# Fitting a nanobody to a bacterial AAA family ATPase

The target was a bacterial protein classed as an AAA family ATPase, and the sequence used may represent just one of its domains.

Target sequence: MVVFFGMIASGKSTLGEAWAEQHRAPYYNTDRVRKELAGLRPTDRRAEAAEQGIYAAGFTEKTYCTLLERAAADFSRGEEMVVLDGSYGRREDREAVRRMAALAGARCVFVLCTCREQEVRRRLALRARDPRSVFDGRWEIYLRQREGFELPDAAESADSLCLDTEQEVGVLLVGLGTEVGL

Starting nanobody (VHH): QVQLVESGGGSVQAGGSLRLSCAASGQTSSIKTMGWFRQAPGKEREGVAALFTSGGLKYYADSVKGRFTVSLDNAKNTVYLQMNSLKPEDTALYYCAADSNPLSPNLSPDEYDYWGQGTQVTVSA

Predicted structure:
Amino acid sequence: MVVFFGMIASGKSTLGEAWAEQHRAPYYNTDRVRKELAGLRPTDRRAEAAEQGIYAAGFTEKTYCTLLERAAADFSRGEEMVVLDGSYGRREDREAVRRMAALAGARCVFVLCTCREQEVRRRLALRARDPRSVFDGRWEIYLRQREGFELPDAAESADSLCLDTEQEVGVLLVGLGTEVGL
Amino acid sequence: QVQLVESGGGSVQAGGSLRLSCAASGQTSSIKTMGWFRQAPGKEREGVAALFTSGGLKYYADSVKGRFTVSLDNAKNTVYLQMNSLKPEDTALYYCAADSNPLSPNLSPDEYDYWGQGTQVTVSA
């Protein structure tokens, strides 16, 4: 199990999709799953989705549970790796992934994706203008996530690492492969 | 509101070891990240190592991986840099830094709020 996590526009989806493609692994993204559960298309803008409350805490919990159910099904079918992509800013949500992975006999790796605040602003501005983006981010969501984000603690040090997503993706993928022993 | 004081610098021969200390005082409960940076004469300041004060993650520049270890004593509000297998190119003024923003890249000097005055490390061939 490999979990790409961090703030909105932190580069987790770019890196997570590239990693999953390289390893031919199933990939699940919380933003896409939220839209599926609400009956929205992946390309629908968050402004429309926010009015429906799909980013509320209760809907967030349902979204994470759905990702775990899909990952568990994939492991049961013999997949050797599953990639998850979400903010995972609460420790209890990361622990839920660890419990599911342990039951499936799978190792967890948590990859914290970071970048500068001004780069988050730049990426959000670019995404707002890109009609092909499947991710819908707003500055208000960033501020909400920043306020409540729980950094990995000492109990998480064995399965967590941090990457600066302002580096080139190919360099990050090579470095991540070395860190996880692939 | 946060004060950082480095110590432990000095001169050593190549292959030697030094341990730097950085004591934090003031409103230290707001600090989310602490790290070490260095600046050689005529060069820009660069990140060396950092950690989250939550205890979960450590981050190292590629040039020091396997040789340097960053650690934190939360009871003393003190971050350490253990430098082993030192090389002449490690010669620099070493700074302690602290940041209250959990979103900042750990080795990006532009993102750190608080800085110490620096401690000199000199490694002779």

The site included target strand residues L112, T114, S160 to C162 and D164, loop residues such as C115, R116 and L151 to D153, and helical residues such as E117, A154 and S157. The nanobody met it mainly through two loops, CDR2 and CDR3. Numbering runs sequentially along each chain, without an antibody scheme.

All structures and binding outcomes here were computed, and none was checked by experiment. Each variant was built from and compared with the parent sequence, meaning the best design at that point.

## The CDR2 turn and its neighbors

The first variant changed S to T at position 54 of the binder, and the modelled interface held about level. Serine had made hydrogen bonds to the backbone of target P152 and A154. Threonine kept the P152 bond, gave up the other and rested against target D153, apparently an even trade. The parent sequence stayed.

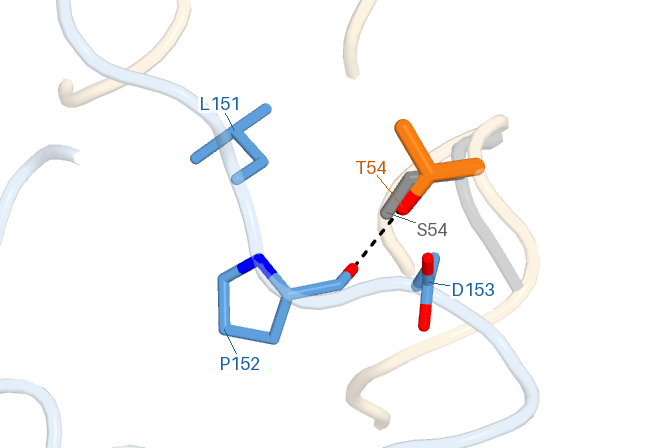
S to T at position 54 near target L151, P152 and D153, with the old side chain gray, the new one orange and target residues blue. Here and below, any dashes link polar atoms that lie close in one sampled model; only those that persist from model to model count as bonds in the text.

Next came K to L at position 32, G to S at position 55 and L to V at position 57. Together they were predicted to bind far worse, with no reliable placement on the target. Binder K32 had only grazed target L151, and G55 had brushed D153, A154 and S157, while L57 had leaned on P152, S160 and L161. The loss could not be assigned to any one substitution.

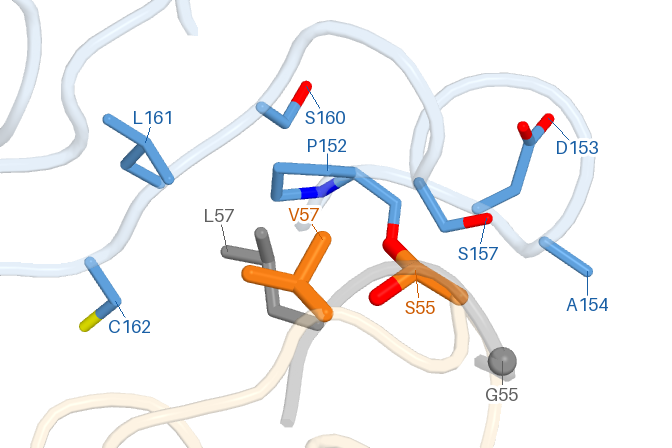
L to V at position 57 and G to S at position 55, near target P152 to A154 and S160 to C162.

Another variant combined G to I at position 56, P to Y at position 102 and E to Q at position 111. The modelled interface deteriorated sharply, leaving no trustworthy structure. Binder G56 had shared a backbone hydrogen bond with target P152, while P102 had touched L151 and E111 had touched R116. Any of these contacts could have suffered.

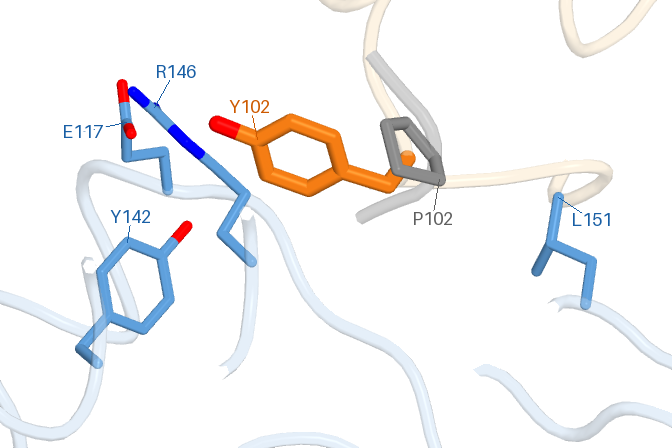
P to Y at position 102, overlaid on the parent's pose, with target E117, Y142, R146 and L151.

Changing only G to N at position 55 gave a variant predicted to bind far worse, without a dependable binding mode. The glycine had hardly touched the target. However, glycine fits tight spaces and adopts backbone angles that other residues find costly, so its value may have lain in shaping the turn.

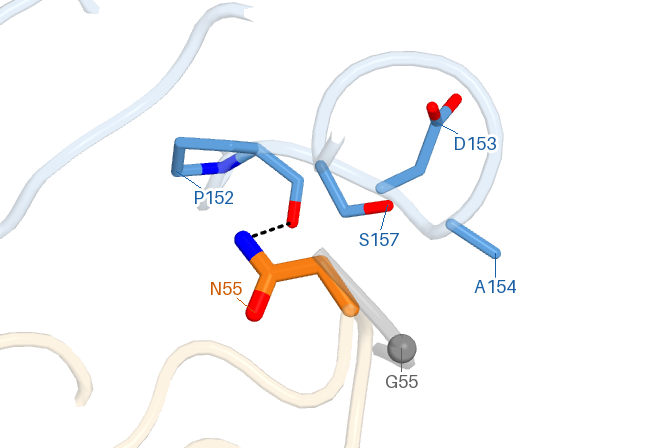
G to N at position 55, beside target P152, D153, A154 and S157.

With G to H at position 56, the modelled interface deteriorated severely and no convincing complex emerged. The glycine's bond to target P152 required the two backbones to come close, and an added side chain may have obstructed that approach or bent the turn.

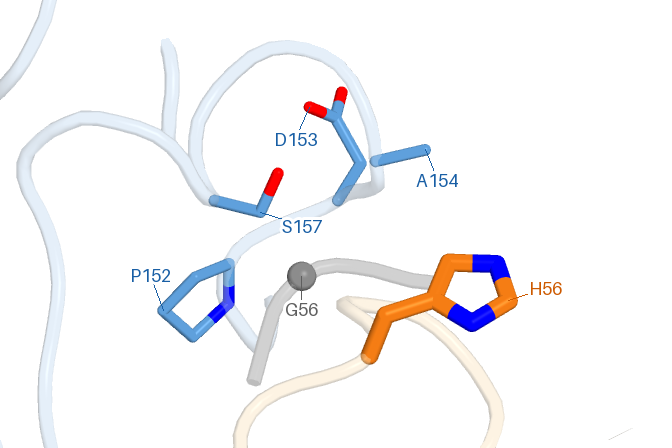
G to H at position 56, beside target P152, D153, A154 and S157.

## CDR2 side chains and the CDR3 loop

Three substitutions then arrived together: F to L at position 52, L to I at position 57 and L to S at position 103. The modelled interface improved, and this variant became the parent sequence.

Binder L52 kept the phenylalanine's contact with target L151 but let go of L112. I57 reached L112 and C162 while retaining target P152, S160 and L161, which suggested that its branched, nonpolar shape suited this largely hydrophobic patch. In CDR3, S103 still touched target M7 but no longer Y142, and P105 lost target C115, R116 and D164. Tighter packing at position 57 was a plausible explanation, though no variant isolated it.

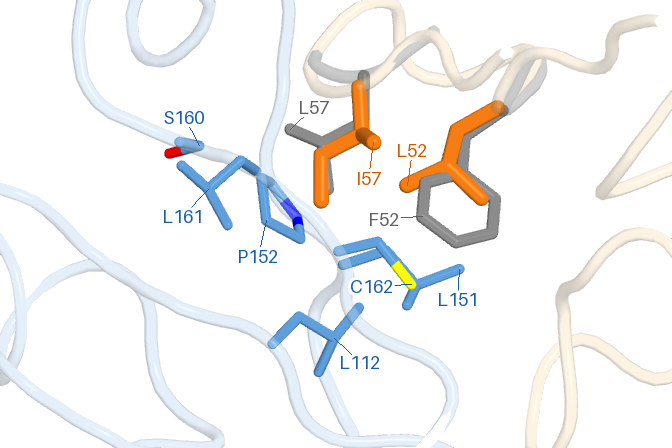
L to I at position 57 and F to L at position 52, among target L112, L151, P152 and S160 to C162.

Substituting S to D at position 100 left predicted binding essentially unchanged. Neither residue made a consistent contact with the target, which may explain why the charge was tolerated. Elsewhere, binder S54 gained target L151 and P102 gained R146, while S108 lost R116. The substitution was not kept.

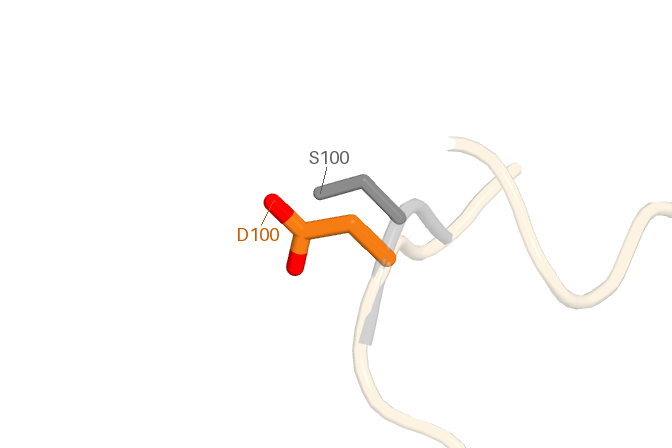
S to D at position 100, with no target residue near enough to be drawn.

The variant with G to Y at position 55 was predicted to bind far worse and could not be placed with confidence. Glycine had skimmed target P152 to A154 and S157. Since the smaller asparagine had also fared badly, the trouble probably went beyond the bulk of the ring.

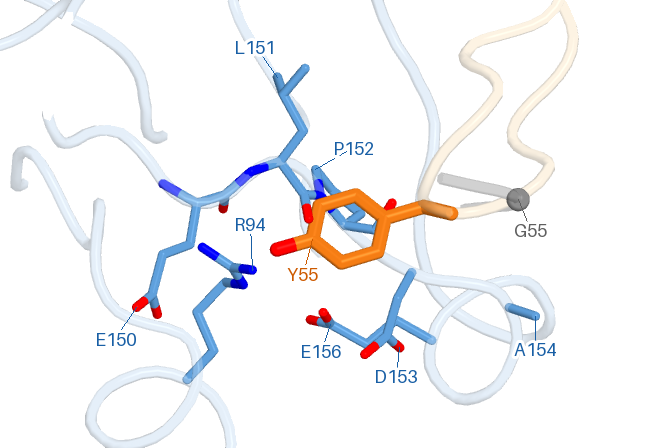
G to Y at position 55, overlaid on the parent's pose, with target R94, E150 to A154 and E156.

After I to M at position 57, the modelled interface deteriorated and its arrangement became uncertain. Isoleucine had nestled among target L112, P152 and S160 to C162. Methionine is also nonpolar, but longer, unbranched and more flexible, so shape seemed to matter here as well as hydrophobicity.

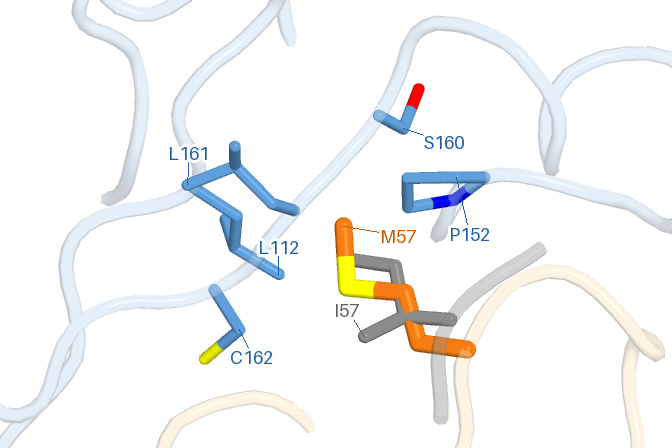
I to M at position 57, with target L112, P152 and S160 to C162.

The next variant carried G to S at position 56, I to V at position 57 and Y to F at position 59. Predicted binding was far worse, with no credible complex. The substitutions added a side chain at the backbone bond to target P152, shortened the residue beside L112, and removed a hydroxyl from the ring on C162. Position 56 was a suspect given the histidine result, but the effects could not be separated.

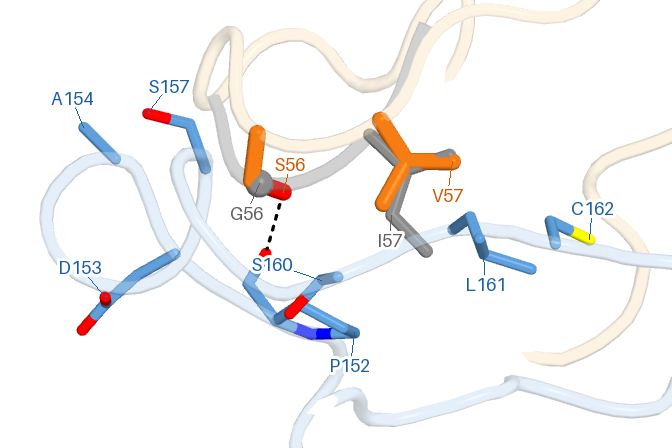
I to V at position 57 and G to S at position 56, near target P152 to A154 and S160 to C162.

L to P at position 52 made the modelled interface deteriorate greatly, and no reliable structure resulted. Leucine had rested on target L151. Proline reaches less far, lacks a backbone NH and restricts the chain, so it may have both removed that contact and distorted the entry to CDR2.

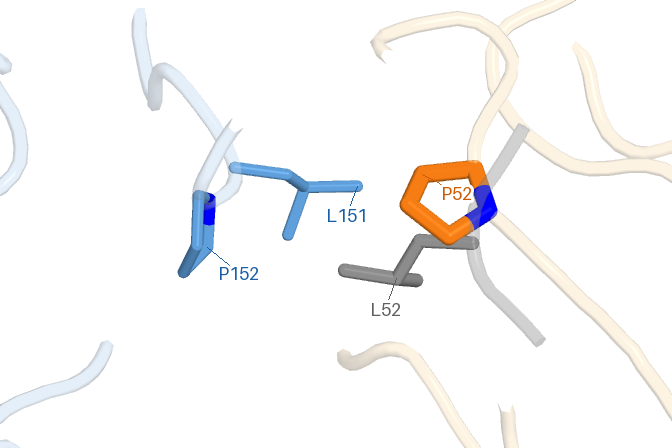
L to P at position 52, next to target L151 and P152.

## CDR3 along the target strands, and the adjoining turn

With D to S at position 110, the nanobody was predicted to bind about as well as before. Aspartate had formed a salt bridge with target R116, which serine only brushed. Meanwhile binder N101 gained target E117, and P102 gained M7 and R146. Either these compensated or the bridge had contributed little. The parent sequence was retained.

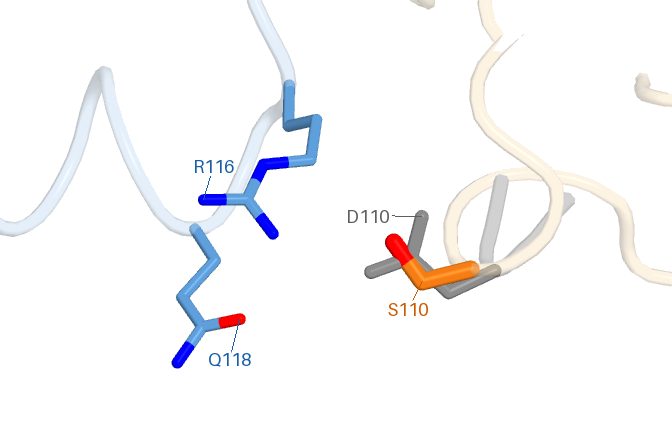
D to S at position 110, near target R116 and Q118.

S to N at position 104 likewise made no real difference to the modelled interface. Serine had hydrogen-bonded to the backbone of target C115, whereas the longer asparagine bonded to that of E117, and binder P102 again picked up target R146. One polar contact seemed to replace another, and serine stayed.

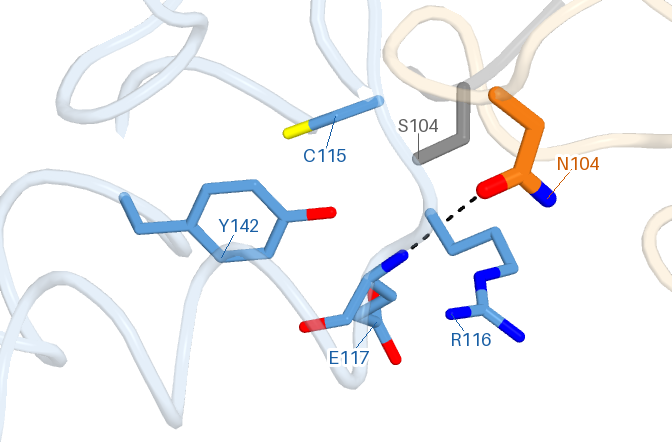
S to N at position 104, with target C115, R116, E117 and Y142.

For P to L at position 105, the prediction was better binding. Proline had lain against target T114, while leucine reached C162, part of the patch already touched by binder I57. Binder K32 and S54 also gained contact with target L151. The variant shed the S108 contact with target R116 and the salt bridges from binder D110 to R116 and binder K65 to target E179. Nonpolar packing, or a less constrained loop, may have outweighed those losses. L105 joined the parent sequence.

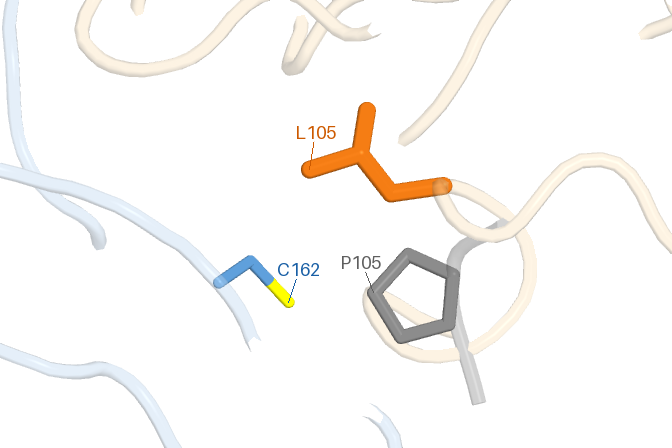
P to L at position 105 beside target C162, with the earlier binder overlaid on the new pose.

Back in CDR2, G to E at position 56 was predicted to bind far worse, with no settled binding mode. Glutamate might have been repelled by target D153, but histidine had been similarly damaging. Disruption of the close backbone pairing with target P152 would account for both.

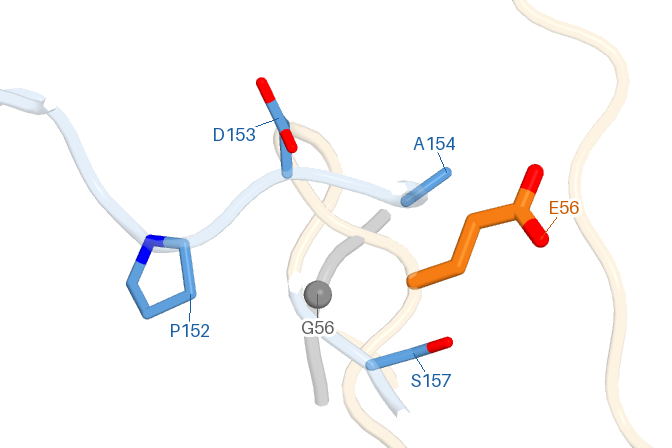
G to E at position 56, overlaid on the parent's pose, with target P152, D153, A154 and S157.

When G to R at position 55 was tried, the modelled interface deteriorated drastically and lost any dependable placement. A positive charge might have complemented target D153, which the glycine had grazed. Yet arginine fared like asparagine and tyrosine, pointing again to a need for glycine's small size or backbone freedom.

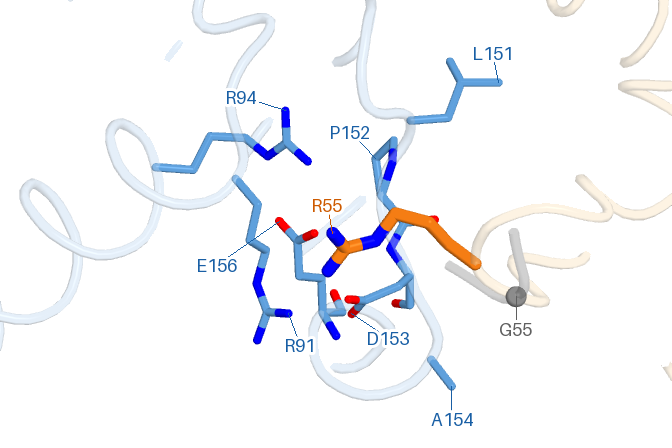
G to R at position 55, overlaid on the parent's pose, with target R91, R94, L151 to A154 and E156.

N to H at position 106 improved the modelled interface and was carried forward. Both residues sat against target D164, so the contacts did not explain the gain. Histidine's ring offers a broader polar surface that might suit an aspartate, but no new hydrogen bond or salt bridge appeared at that position.

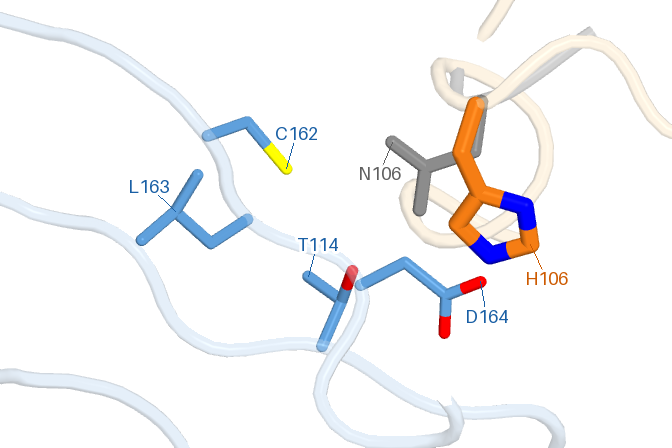
N to H at position 106, with target T114, C162, L163 and D164.

The variant with P to L at position 102 was predicted to bind worse and was set aside. Leucine touched target L151 just as proline had, and a close approach between the like charges of binder E111 and target E166 even disappeared. The contacts thus gave no reason for the decline, though proline's rigidity may have helped hold CDR3 in shape.

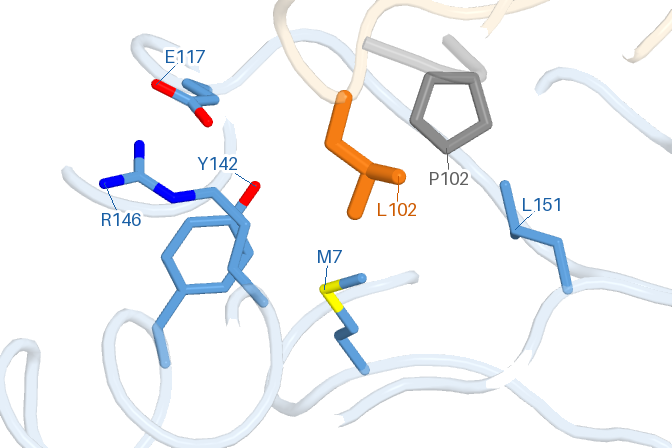
P to L at position 102 near target M7, E117, Y142, R146 and L151, with the earlier binder overlaid on the new pose.

## The whole interface

The best design carried five substitutions: F to L at position 52, L to I at position 57, L to S at position 103, P to L at position 105 and N to H at position 106. It was predicted to bind far better than the starting nanobody, although confidence in its modelled interface was only moderate.

Final sequence: QVQLVESGGGSVQAGGSLRLSCAASGQTSSIKTMGWFRQAPGKEREGVAALLTSGGIKYYADSVKGRFTVSLDNAKNTVYLQMNSLKPEDTALYYCAADSNPSSLHLSPDEYDYWGQGTQVTVSA

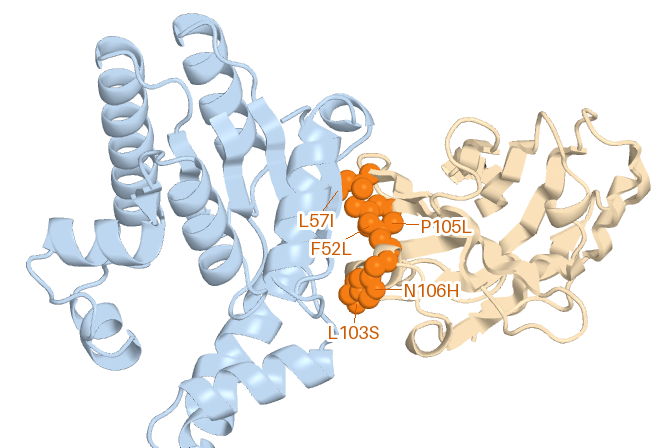
The final complex, with the target pale blue, the binder pale orange and side chains that differ from the start as orange spheres.

The predictions favored a CDR2 turn lying close against target P152, with hydrogen bonds from binder S54 and G56 to its backbone. Around that, they favored nonpolar packing: binder L52 and P102 on target L151, I57 across L112, P152 and S160 to C162, and L105 on C162. Histidine was preferred to asparagine against target D164.

Polar positions toward the edge looked more forgiving. Binder positions 100, 104 and 110 each accepted a substitution without benefit, and salt bridges came and went, with binder K65 pairing with target E179 again in the final model.

For this target, the predictions argued against replacing the glycine at binder position 55 or 56, putting proline at 52 or methionine at 57, and trading the proline at 102 for leucine. They favored keeping the glycine turn intact and placing branched, nonpolar side chains on the target's surface around L112, L151 and C162.